The target is adenylate kinase from Chloroflexota, an enzyme that transfers phosphate between adenine nucleotides.

Target sequence: MRIIMLGPPGAGKGTQAMRLAELALVPHVSSGDIFRDNVVRGTELGALAKTYMDKGSLVPDEVTISMVMDRVSREDTMTGYILDGFPRTKTQAISLDSELTKVGSGIDLAVLVDCPQEELFRRLSSRASEEGRVDDNPEVIKQRLQVYELQTLPLIDYYESQGKLKRLNGERDIESVTQDLCALVGV

The site spans the target's glycine-rich loop near P9, the region from S31 to V59, the loop around R88, and a stretch from R127 to Q151 that mixes charged and nonpolar side chains. The binder is a 65-residue minibinder with three helices.

Starting binder: MNYSELSDEEFATLVKKMAFEKYYIQIPDEQVELVRYILNYDPEDSSEEKVERILKEVYEDMERD

Predicted structure:
């Protein structure tokens, strides 16, 4: 069971990814954690990535994908894993699928945790206000949602065209969404 | 330094370096643009300290979301 989690800010994607990984007894594989681990531990891939990042340059996709492939090839991923935060672009998704195919593997599902925009706006506004954020302005929140939409739509279309996309209604309480997610993926 | 006066490329370079140095992450270009958007919303403060605070909040959202 190899699952990619997708969702806009405020939908609860990260919360549901961690809960599913715990219930399914598979690793929650975060792109941020993989990158951080490789850099901090000084792996060969981490050292290579560091040379780009010290210059303020983008790390090439091939380096990032190699880190992901290293992580998802470990013993604790034998029954599956939950990918969170990667892929983030259609190009990355295509490259990931290519590398997985080379080792006889593949992504089984992409789950989109979804909410109406008004609910996302309400949740993000409440979060910003409650946390005393630098800017809890409605225009900033709208910008975050617009950035997500432009960034993520091609990725959603990619997985949908493969018949791998499942939509999850994130507008319910955390436990209800988790139960729906478990039923959707067969956990 | 006045970060609001930097070119897009200069701003992106500095914010990406800062994100790596403080959090060991590659911050996506979309999030760099968001940091700049938030900074420019408050024209009275474009200091490095303000950019660091904004970046911290963006980073925390990336971890949560």

All structures here are computed, and every verdict on binding is a prediction drawn from a modeled interface, not a measurement. Each mutant carries one new binder mutation and is compared with the parent, the best design so far.

## Mutant 1: K17Y

What does K17Y, in the binder's first helix, do to predicted binding? It leaves it about the same. The lysine lies against target K55 and G56, whereas the tyrosine meets D54. The ring seems merely to trade one surface contact for another, and the starting design remains the parent.

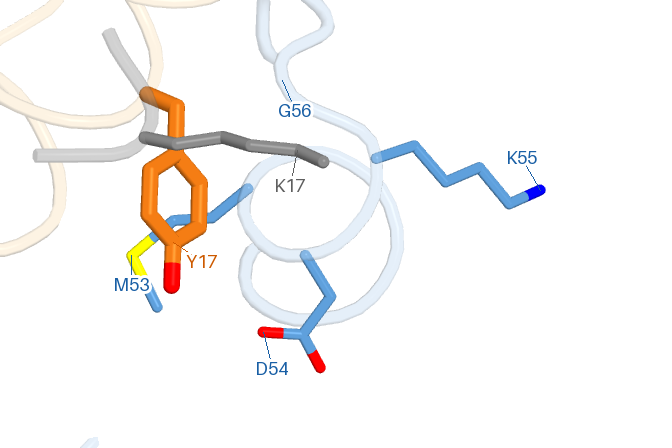
K17Y beside target M53, D54, K55 and G56, with the old side chain gray, the new one orange and the target's residues blue. Throughout, dashed lines are the polar contacts of just the one model drawn; the text goes by what most predictions agree on, which may be fewer bonds.

## Mutant 2: K16R

How does K16R, one position earlier, compare? This mutant is a better predicted binder and becomes the parent. Both side chains rest on target G56 and L58. Arginine keeps the positive charge, and its broad, flat tip may cover this surface more fully, but the unchanged partners offer no clear explanation.

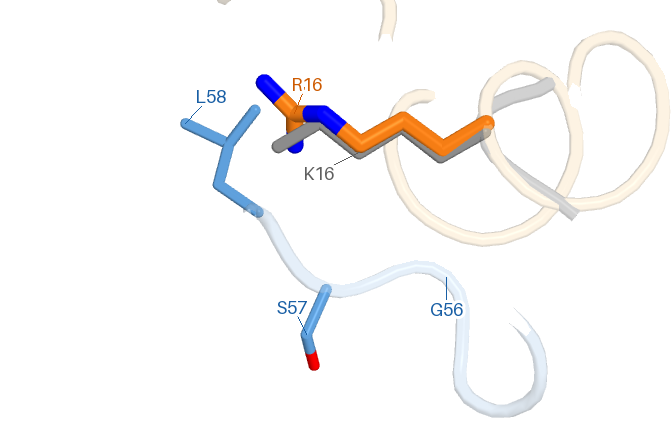
K16R near target G56, S57 and L58.

## Mutant 3: R64S

What follows from R64S in the binder's tail? Predicted binding holds level, so the parent stays. The arginine forms a salt bridge with target E131 but also sits near the positive R127 and R133. Serine gives up both attraction and repulsion, only grazing target G14, and the effects may cancel.

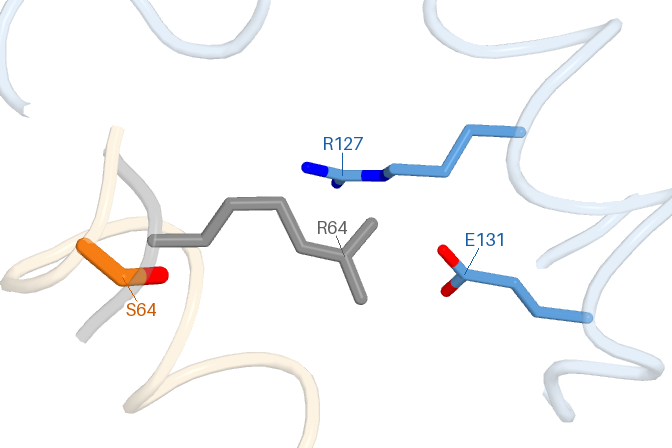
R64S with target R127 and E131.

## Mutant 4: E30F

How does E30F, in the second helix, fare? It is an equally good predicted binder and is not kept. Glutamate touches target V147 and Q151 and hydrogen-bonds to the latter. Phenylalanine retains both neighbors without that bond, so its added nonpolar surface perhaps just covers the loss.

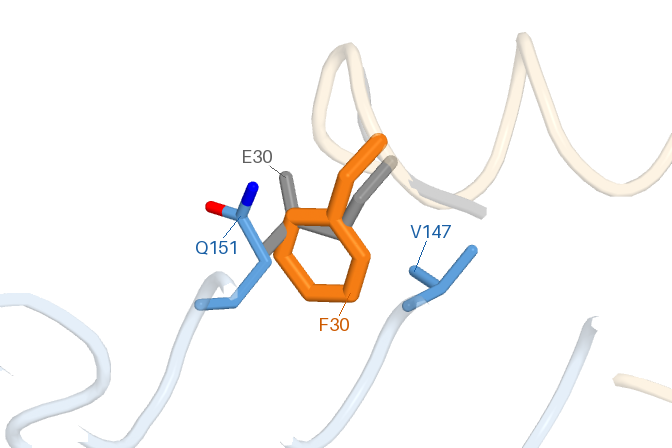
E30F next to target V147 and Q151.

## Mutant 5: P28F

What happens with P28F, in the loop between the first two helices? The result is a better predicted binder, and F28 joins R16 in the parent. Proline hardly reaches target L58 and R88, while phenylalanine settles against both and against T89. The ring probably fills spare room between the leucine and the arginine's long side chain.

Neighboring changes may help too: the backbone of binder Q26 gains a hydrogen bond to target R88, and binder Q31 gains one to target Q151. Some contacts in and near the binder's tail are lost.

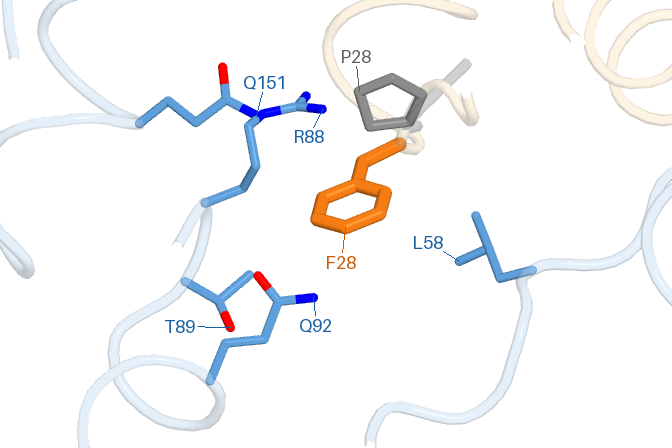
P28F among target L58, R88, T89, Q92 and Q151.

## Mutant 6: E30Q

Does E30Q change the prediction? Not appreciably, and the parent stands. Glutamate now only brushes target V147 and Q151, whereas its neutral counterpart lies against Q151 and hydrogen-bonds to it. As with E30F, that bond appears to count for little.

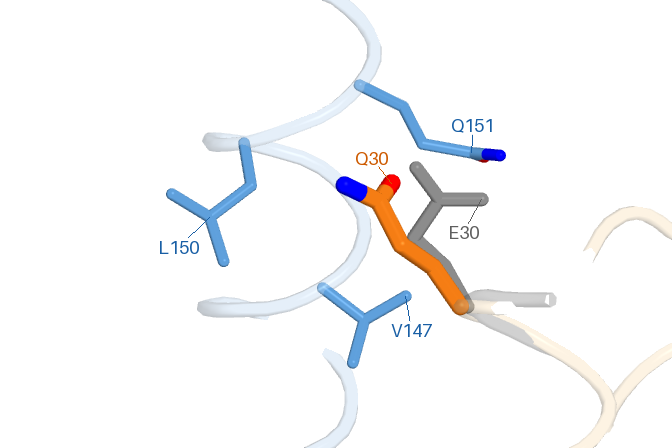
E30Q alongside target V147, L150 and Q151.

## Mutant 7: I38M

Where does I38M, later in the second helix, leave the design? It is neither a better nor a poorer predicted binder, so I38 stays. Isoleucine contacts target D135 and V140; the more flexible methionine keeps V140 and swaps D135 for R144. Either nonpolar side chain seems adequate beside the valine.

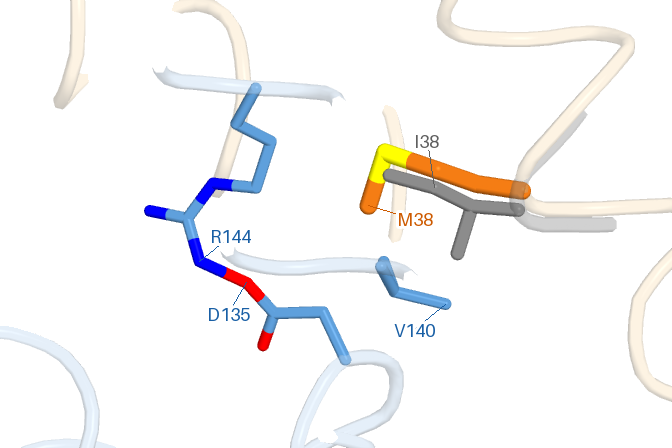
I38M with target D135, V140 and R144.

## Mutant 8: E60D

What comes of E60D in the third helix? Predicted binding is essentially unchanged, and the mutation is dropped. Both acids form a salt bridge with target R133 and sit near the negative E131. Shortening the side chain preserves this mix of charges, which plausibly explains the tie.

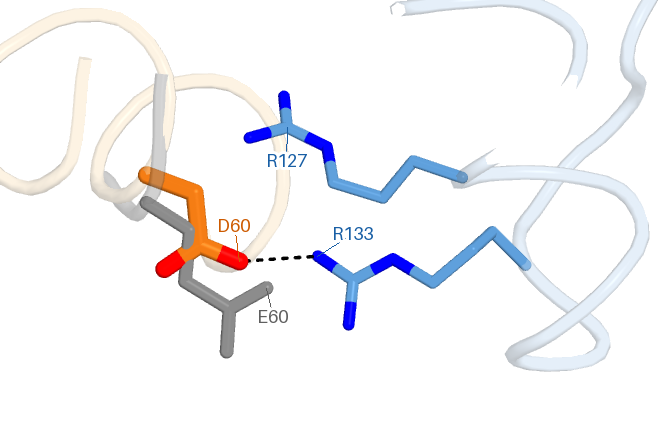
E60D near target R127 and R133.

## Mutant 9: Q26M

What is the effect of Q26M, in the loop after the first helix? The mutant matches the parent as a predicted binder and is set aside. Glutamine touches target F35 and L58 and hydrogen-bonds to the backbone of V59. Methionine loses that bond and F35 but nestles against L58 and V59, perhaps in compensation. The bond from the binder's backbone to target R88 survives.

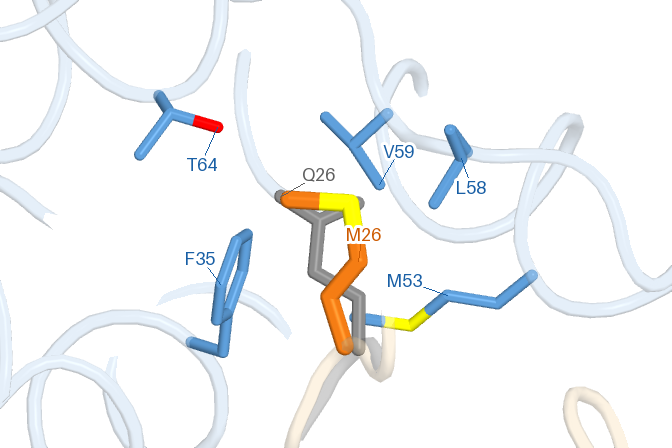
Q26M amid target F35, M53, L58, V59 and T64.

## Mutant 10: D65S

How does the design respond to D65S at its last residue? Predicted binding stays about level, and D65 is retained. Aspartate contacts target P9 and G10, hydrogen-bonds to the G10 backbone and forms a salt bridge with R127. Serine loses these, while backbone-to-backbone bonds shift from target K13 and G14 to G12 and K13. The contacts do not explain why the loss costs so little.

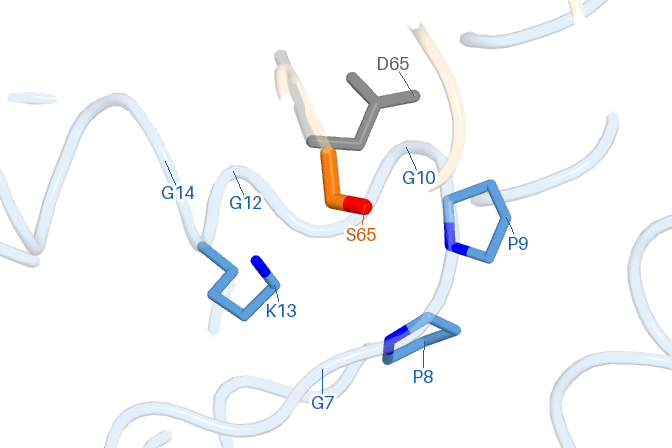
D65S at the target loop containing P9, G10, G12, K13 and G14.

## Mutant 11: D42E

What about D42E, in the loop after the second helix? It makes a comparable predicted binder and is not carried forward. Neither acid has a lasting contact with the target, so the extra length presumably has nothing to act on.

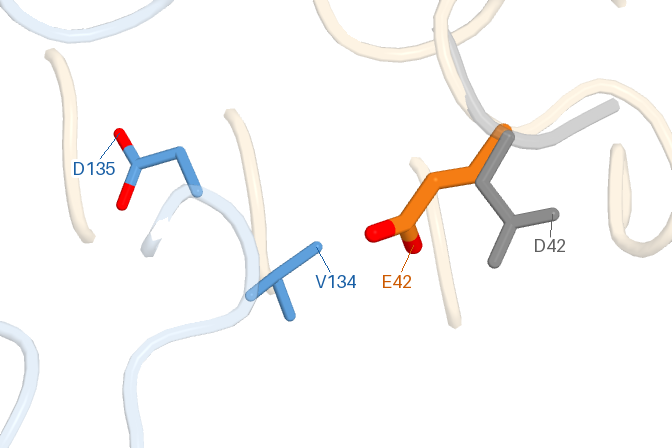
D42E shown with target V134 and D135.

## Mutant 12: E57Q

How does E57Q, in the third helix, turn out? The prediction scarcely moves, leaving the parent in place. Glutamate leans on target R133 and hydrogen-bonds to the V134 backbone. Glutamine instead touches R144 and bonds to it, apparently an even exchange that does not depend on a negative charge.

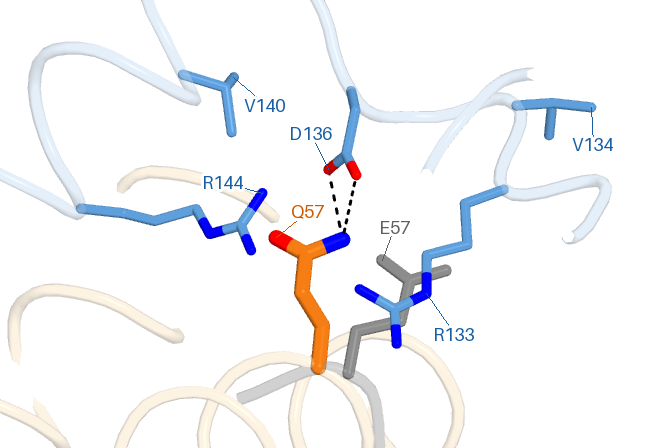
E57Q with target R133, V134, D136, V140 and R144.

## Mutant 13: F20Y

What does F20Y do in the first helix? It gives a better predicted binder, and the parent now carries Y20 along with R16 and F28. Phenylalanine lies against target V39, K50 and M53. Tyrosine keeps M53, trades the others for V59, and hydrogen-bonds to the backbone of S57 and V59. Its hydroxyl likely accounts for the gain, anchoring the ring to backbone groups that phenylalanine cannot bond with.

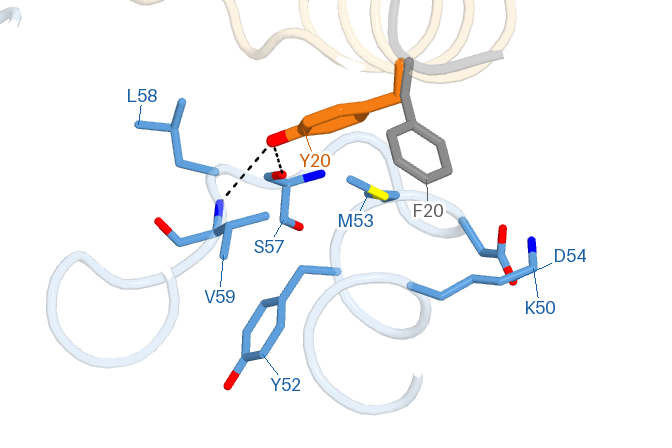
F20Y beside target K50, M53, S57, L58 and V59.

## Mutant 14: E30Q

How does E30Q fare in this parent? Once more it is a similar predicted binder, and E30 stays. This time glutamate holds the hydrogen bond to target Q151, while glutamine only skims V147 and Q151. The pattern has reversed without changing the outcome, which again suggests that the bond matters little.

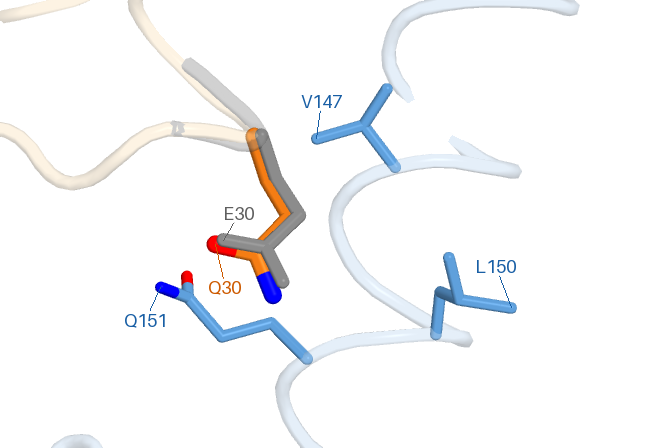
E30Q in the Y20 parent, near target V147, L150 and Q151.

## Mutant 15: I54M

What results from I54M in the third helix? This mutant is a poorer predicted binder, so I54 is kept. Isoleucine has no persistent target contact in this parent, and methionine reaches V134. However, binder Y37, I38 and Y41 lose their contacts with target V140, D135 and E139, respectively. The new side chain may disturb how the helices sit together, displacing the second one.

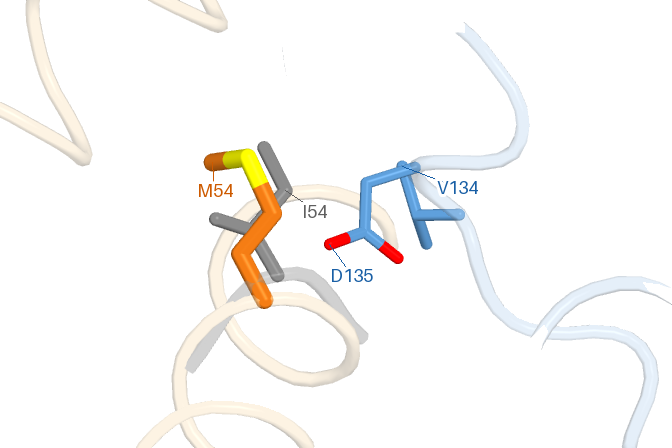
I54M near target V134 and D135.

## The resulting design

The best design combines K16R, P28F and F20Y. It is a far better predicted binder than the start, and its interface is modeled with confidence.

Final binder: MNYSELSDEEFATLVRKMAYEKYYIQIFDEQVELVRYILNYDPEDSSEEKVERILKEVYEDMERD

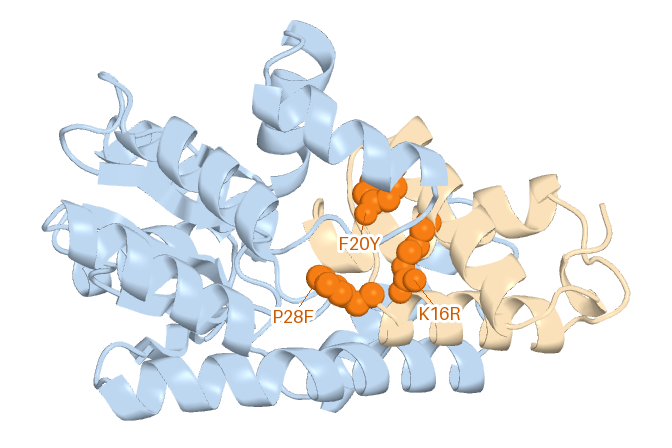
The final complex, with the target pale blue, the binder pale orange and the side chains that differ from the start as orange spheres.

## What this target wants

The predictions favor close coverage of the target's M53 to V59 segment and nearby R88. That means arginine over lysine at binder position 16, a hydroxyl-bearing ring at 20 to bond with the target backbone, and a large aromatic side chain at 28 against target L58, R88 and T89.

In the model, binder L34, Y37, I38 and Y41 provide a largely nonpolar face for the target helix around V140. The acidic binder residues E60, D61 and D65 pair with target R127, R133 and R144, though the charge at 65 appears dispensable.

The substitutions tried at binder positions 17, 26, 30, 38, 42, 57, 60, 64 and 65 make little predicted difference, so an extra hydrogen bond or salt bridge need not be a gain. The predictions argue against methionine at 54, where a new local contact comes with losses along the neighboring helix.